The target is an endodeoxyribonuclease RusA family protein from Beograduvirus, or possibly one domain of it.

Target sequence: MGAGRVFTMHIYKLPLPPSLNRIWRAVNGGVKLSKDARAWNAKAAAALPTGRVVTLKGRLRVTIFVHGPLKLKAVAFDIGNREKILCDLLTKQRVWEDDSQIDELLIFRGACEGQGFVVVQIEELT

The starting design was a 63-residue minibinder: QAVEHITVTVDEDGRLEVLLTRPDGSEEAYYIPNLASGDKRRVSLREFLRRLHEFARRLFRRR

Predicted structure:
Amino acid sequence: MGAGRVFTMHIYKLPLPPSLNRIWRAVNGGVKLSKDARAWNAKAAAALPTGRVVTLKGRLRVTIFVHGPLKLKAVAFDIGNREKILCDLLTKQRVWEDDSQIDELLIFRGACEGQGFVVVQIEELT
Amino acid sequence: QAVEHITVTVDEDGRLEVLLTRPDGSEEAYYIPNLASGDKRRVSLREFLRRLHEFARRLFRRR
């Protein structure tokens, strides 16, 4: 068995979240989650293990690699408008307790592939 | 079947312990040399995160 541990990184692959402007739809008397947002929530929740992962309670660095779909290969699409729905989902799924745990949030552009996806790297800082 | 979650732990010797979790809750653990180890003492945080990302992508592609 090795010596003491320096750090631990938790890594998830999830479907590409919809952009912020596609999350809400105006309806009579208010707003509701769009069909795209509801579909994404269901698909992302299903991509997590059926057993419960350990809920992280410390301070976090969250690093997100955003891989757009191939149809956007020639377009410099925004990488910074999908993280809210993603973090909300990870909170609801108890990957961590609350978004306020995030002290460092990094977002990188990845290569465009297929229908798109994200890779989320989560490290406890303490 | 498909890997859904990867945990990477680095020990004091710079070696990696990798834990793969599948949808049925089964786990696979193995040990590899540190991806950033060797003579490169000045790997930036950005470069480290990118190297780990490429490593993880290969693991997610396993069947």

The site was a β-sheet and its exposed edge. The binder's first strand paired with the target strand running from Val6 to Lys13, while its helix lay across the sheet near target Phe65, His67 and Phe108. Every structure and outcome here is a computational prediction, and none comes from an assay.

## Arg50Phe

Applied to the starting binder, Arg50Phe was predicted to be neutral for binding. The helix arginine already lay against target Phe65, and the ring added Phe108. That aromatic contact brought no evident benefit, so the starting design remained the running best.

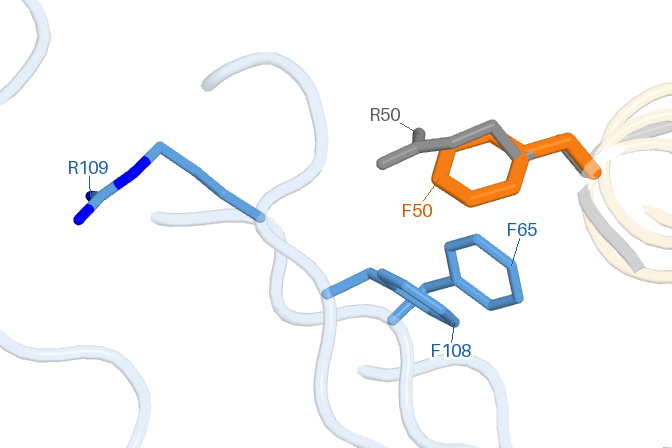
Arg50Phe beside target Phe65, Phe108 and Arg109, with the old side chain gray, the new one orange and target residues blue. These views use one predicted model apiece and draw its polar contacts as dashes; only those that persist from model to model count as bonds in the text.

## Glu4Leu and His5Gln

Glu4Leu with His5Gln improved predicted binding, and both were carried forward. In the first strand, leucine kept the glutamate's contacts with target Ala47 and Pro49, a nonpolar patch that plausibly suited it better. Glutamine stayed against target Tyr12 and Pro49 and added a hydrogen bond to Tyr12. Either replacement could have supplied the gain.

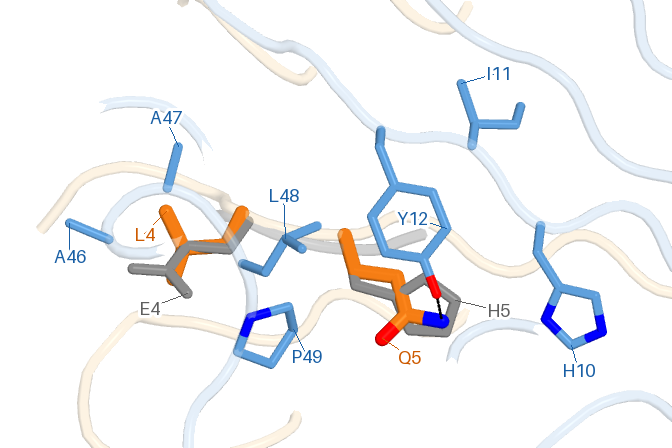
Glu4Leu and His5Gln near target Tyr12, Ala47 and Pro49.

## Ile6Val and Leu45Arg

With Ile6Val and Leu45Arg, recognition of the target was expected to deteriorate. Valine preserved the backbone hydrogen bond and packing with target Ile11. On the helix, arginine took the leucine's place against target Arg61, bringing like charges together. Repulsion was the likelier culprit, though the smaller valine may have contributed.

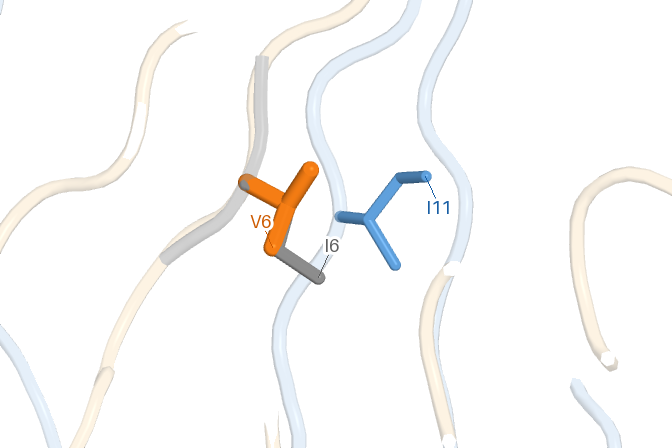
Ile6Val beside target Ile11.

## Thr7Val and His53Arg

In predicted binding, Thr7Val with His53Arg was a large step backward, leaving no reliable model of the complex. The strand threonine had only grazed the target. The helix histidine had nestled against target Phe65 and Val119 and hydrogen-bonded to His67 and Gln121, a setting that a long, charged arginine probably fitted poorly.

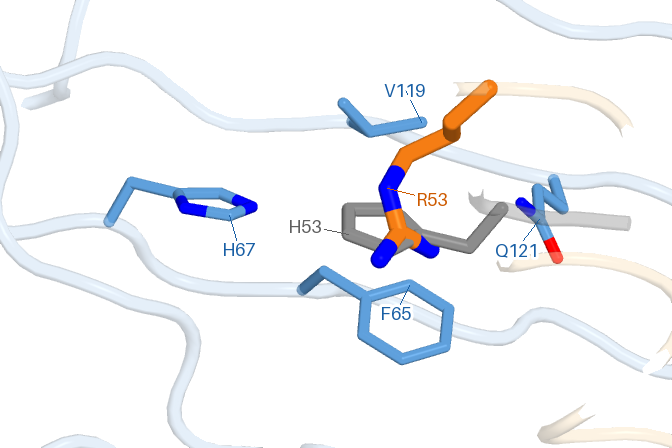
His53Arg among target Phe65, His67, Val119 and Gln121.

## Glu12Arg and Ala56Ile

The Glu12Arg and Ala56Ile variant was predicted to bind far worse and could not be placed with confidence. The loop glutamate had touched target Val6, and the helix alanine had rested on target Ile11. Isoleucine may have crowded that spot, or the charge reversal may have been unfavorable near target Arg5.

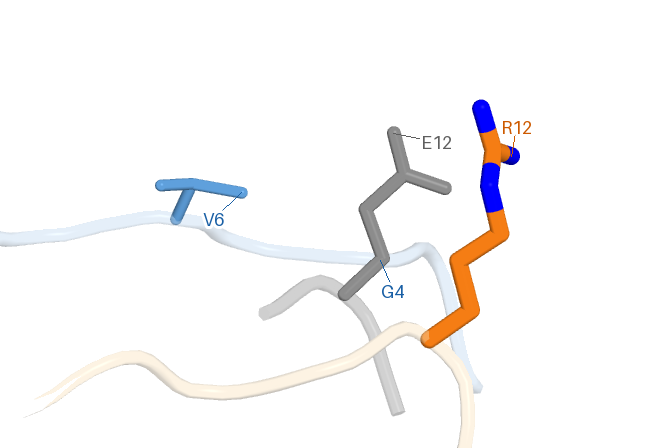
Glu12Arg near target Gly4 and Val6.

## Leu4Tyr and Gln5Asn

Swapping in Leu4Tyr and Gln5Asn left a much weaker predicted binder. Tyrosine made only glancing contacts where leucine had covered target Ala47 and Pro49, and the shorter asparagine hydrogen-bonded to target His10 instead of Tyr12. Binder Ile6 and Val8 lost their backbone bonds to the target, suggesting that the strand pairing had come loose.

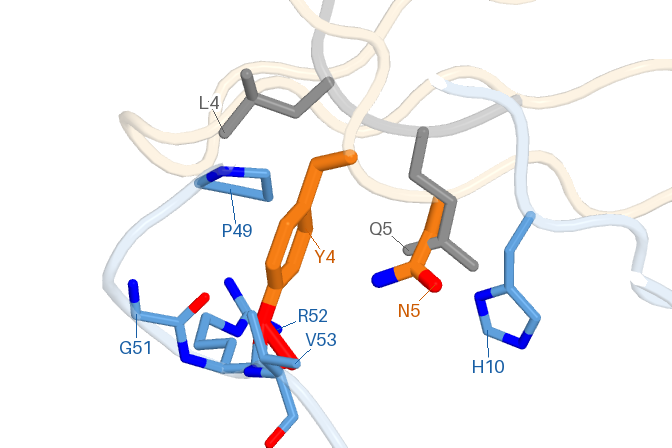
Leu4Tyr and Gln5Asn near target His10, Pro49 and Arg52, with the old binder laid onto the new pose.

## Thr7Ile

Thr7Ile was predicted to be beneficial and joined the running best. Threonine had skimmed target Thr8, Met9 and His10, whereas isoleucine settled against His10. It kept the β-branching that suits a strand while offering the ring more nonpolar surface. A salt bridge also appeared between binder Glu27 and target Arg52.

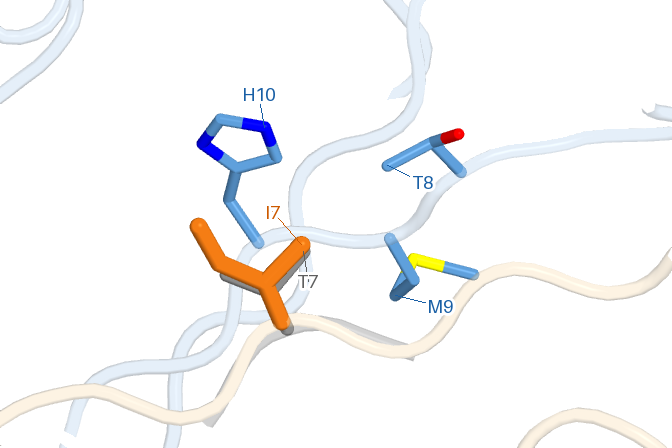
Thr7Ile opposite target Thr8, Met9 and His10.

## Val8Ile and Arg50His

Val8Ile with Arg50His did not move predicted binding, and neither was kept. Isoleucine retained the backbone bond to target Met9, and histidine touched target Phe65 and Phe108, as arginine had in the running best. Neither side chain found a new partner.

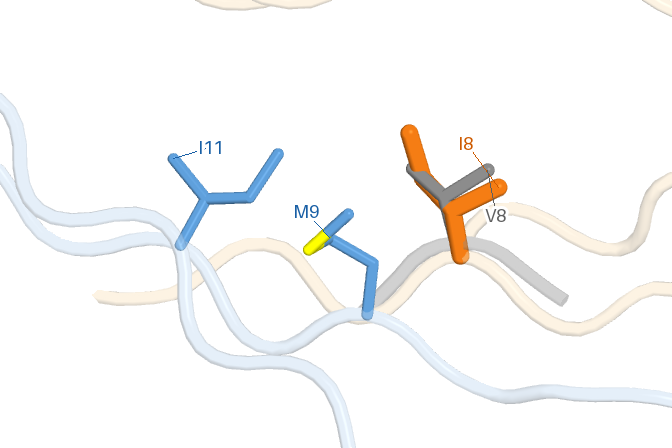
Val8Ile beside target Met9 and Ile11.

## Val10Met and Arg57Val

With Val10Met and Arg57Val, recognition was expected to improve, and both were carried forward. The longer methionine kept the strand's backbone bonds and extended its packing from target Phe7 to Val6. On the helix, valine gave up the arginine's packing on target His67 and Phe117 and its salt bridge to Glu113. Binder Arg61 took over that bridge, perhaps compensating, while binder Phe60 reached target Val119.

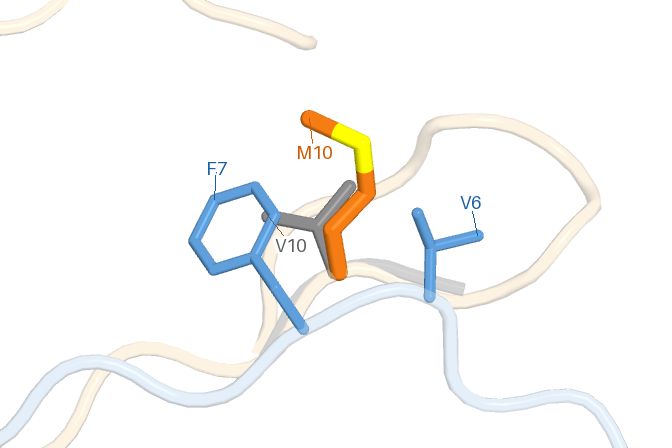
Val10Met against target Val6 and Phe7.

## Ile6Arg and Met10Gln

In predicted binding, Ile6Arg with Met10Gln fell far behind the running best. The binder shifted: position 6 paired with target Met9 instead of Ile11, and position 10 with target Gly4 instead of Val6 and Phe7. Both lost their packing, suggesting that nonpolar side chains had held the strand in register.

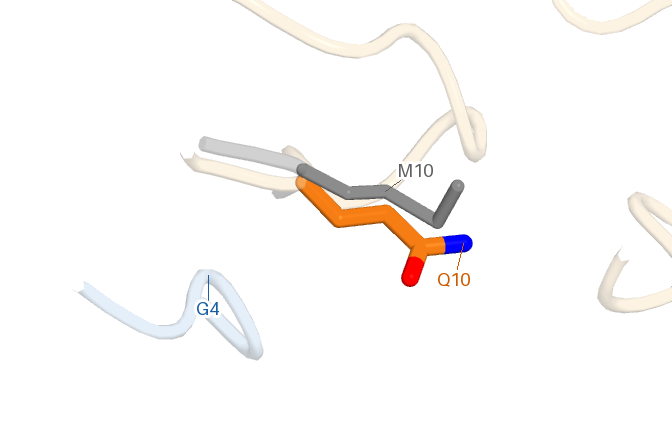
Met10Gln near target Gly4, with the old binder laid onto the new pose.

## Met10Ile

The Met10Ile variant bound worse, according to the prediction. Isoleucine kept the backbone bonds and the contact with target Phe7 but, like the earlier valine, did not pack against Val6. This single replacement supported a role for methionine's reach in the earlier gain.

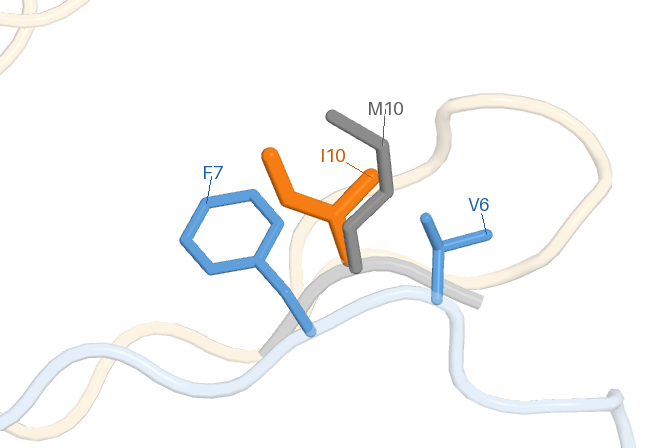
Met10Ile beside target Val6 and Phe7.

## Val43Ile and Arg50Phe

Swapping in Val43Ile and Arg50Phe left an about equally good predicted binder, and neither was retained. Loop position 43 made no lasting target contact with either side chain. Phenylalanine again added target Phe108 to Phe65, with no apparent reward.

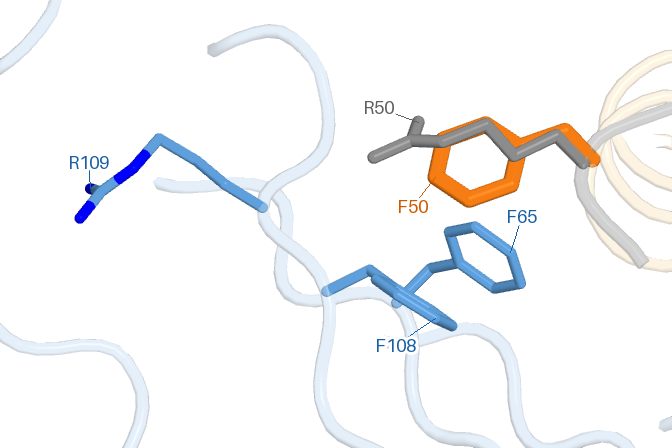
Arg50Phe near target Phe65, Phe108 and Arg109.

## Val18Ala and Tyr30Val

Val18Ala with Tyr30Val was predicted to be neutral, so the running best stood. These positions, in the binder's second and third strands, did not steadily engage the target before or after, which may explain why smaller side chains were tolerated.

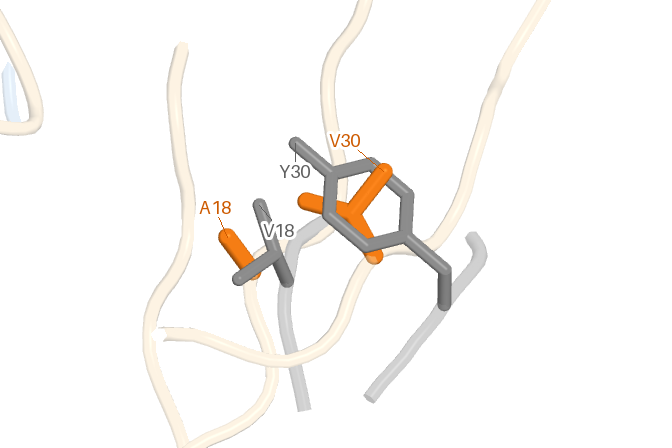
Val18Ala and Tyr30Val, with no target residue close enough to be drawn.

## Gln5Ile and Phe48Gln

Gln5Ile with Phe48Gln greatly impaired predicted binding. Isoleucine still lay against target Tyr12 and Pro49 but could not make the glutamine's hydrogen bond. On the helix, the polar glutamine abandoned the phenylalanine's contact with target Phe7. Losing that aromatic pairing seemed the more serious change, although it was not tested alone.

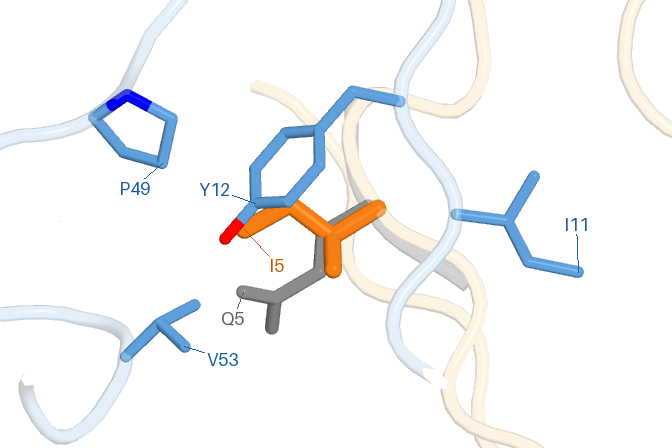
Gln5Ile near target Ile11, Tyr12 and Pro49.

## Glu12Asp and Leu49Met

With Glu12Asp and Leu49Met, recognition was expected to deteriorate. Aspartate gave up target Val6 but kept Gly4, touched Gly2 and Ala3, and added hydrogen bonds to the target backbone. In the helix, methionine pressed on target Met9 and Thr63, which leucine had only brushed. Binder Phe60 lost target Val119, but the contacts did not clearly explain the decline.

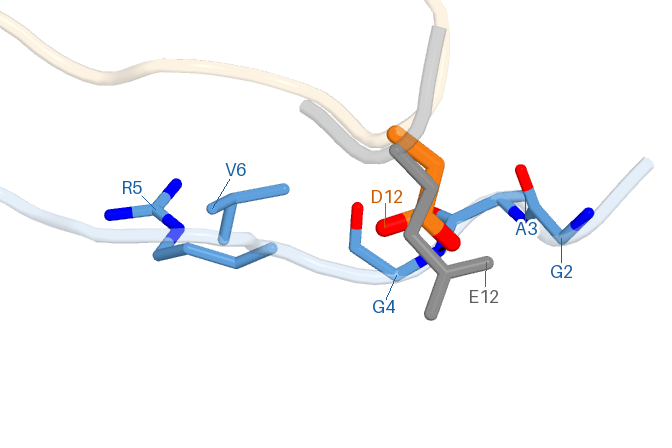
Glu12Asp beside target Gly2 through Val6.

## Thr9Met and Leu52Asp

In predicted binding, Thr9Met with Leu52Asp was a major setback, and no dependable pose emerged. The strand threonine had rested on target Arg5, and the helix leucine on target Met9, Ile11 and Gln121. Burying a carboxylate in that largely nonpolar patch was probably the main cost.

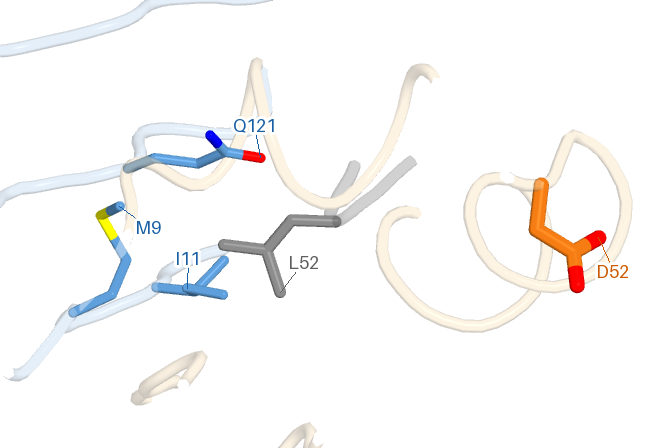
Leu52Asp near target Met9, Ile11 and Gln121, with the variant laid onto the earlier design's pose.

## Gln5Arg and Leu16Phe

The Gln5Arg and Leu16Phe variant was predicted to bind about equally and was set aside. Arginine stayed against target Tyr12 and Pro49 without the hydrogen bond, which therefore looked dispensable. In the second strand, phenylalanine lost only the leucine's faint contact with target Phe7.

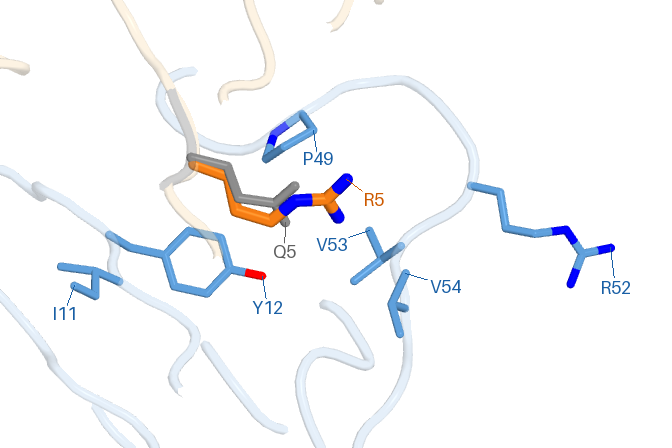
Gln5Arg near target Tyr12, Pro49 and Arg52.

## Gln5Leu and Thr21Tyr

Swapping in Gln5Leu and Thr21Tyr left predicted binding much the same, and neither was kept. Leucine lost the hydrogen bond but spread beyond target Tyr12 and Pro49 to His10, Ile11 and Val53. The second-strand tyrosine also reached Val53, where threonine had just skimmed target Arg52. Lost packing by binder Ile6, Leu52 and Phe60 may have offset these additions.

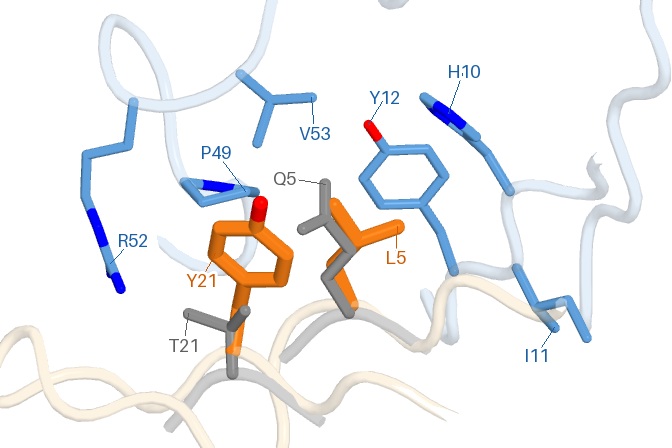
Gln5Leu and Thr21Tyr near target Tyr12, Pro49 and Val53.

## Val8Ala and Val57Thr

Val8Ala with Val57Thr was predicted to be detrimental. Alanine kept the backbone bond to target Met9, while threonine grazed target Val119 but no longer His67. These small contact changes explained little, though alanine's weaker preference for strands may have mattered.

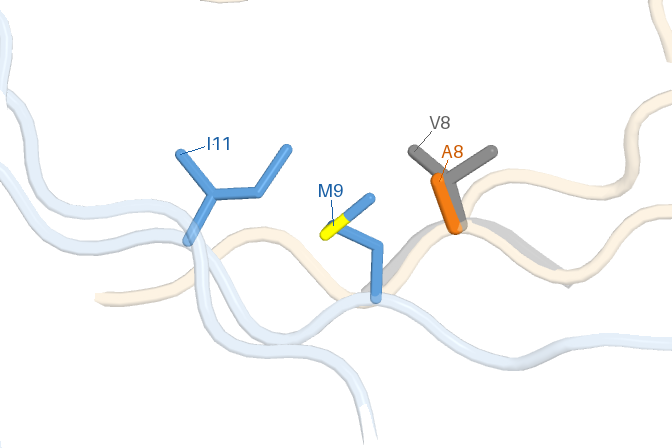
Val8Ala beside target Met9 and Ile11.

## The final design

The best design carried Glu4Leu, His5Gln, Thr7Ile, Val10Met and Arg57Val. It was predicted to bind far better than the starting design, with a confidently modelled interface.

Final sequence: QAVLQIIVTMDEDGRLEVLLTRPDGSEEAYYIPNLASGDKRRVSLREFLRRLHEFAVRLFRRR

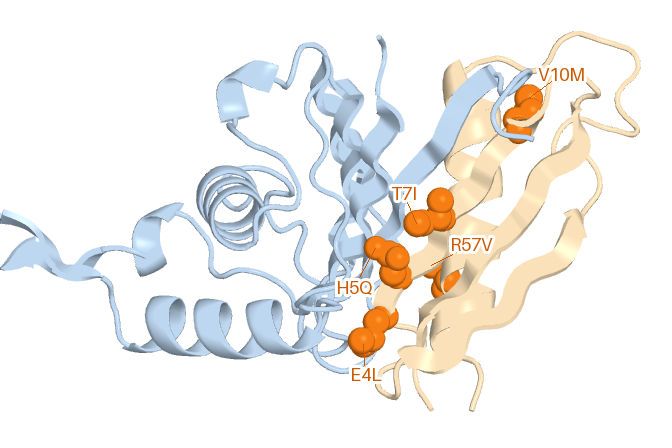
The final complex, with the target pale blue, the binder pale orange and side chains that differ from the start shown as orange spheres.

## What the target wanted

The predictions favored a binder strand paired with the target's edge through the backbones of positions 6, 8 and 10, with nonpolar side chains along it. Binder Leu4 covered target Ala47 and Pro49, Ile6 met target Ile11, Ile7 met target His10, and Met10 reached target Val6 and Phe7. Only positions 7 and 10 had their preferences isolated. Binder position 5 accepted glutamine, arginine or leucine against target Tyr12 and Pro49.

On the helix, the favored designs kept aromatic Phe48 on target Phe7, nonpolar Leu52 and small Ala56 on target Ile11, and His53 hydrogen-bonded to target His67 and Gln121. Binder Phe60 covered target Ile11 through Lys13, binder Arg61 supplied a positive charge for target Glu113, and position 50 was permissive.

Judging from paired replacements, the predictions favored avoiding polar or charged side chains at binder positions 6, 10, 48 and 52, extra bulk at 4, 53 and 56, and a positive charge at 45, opposite target Arg61. Additional contacts alone did not guarantee better predicted binding.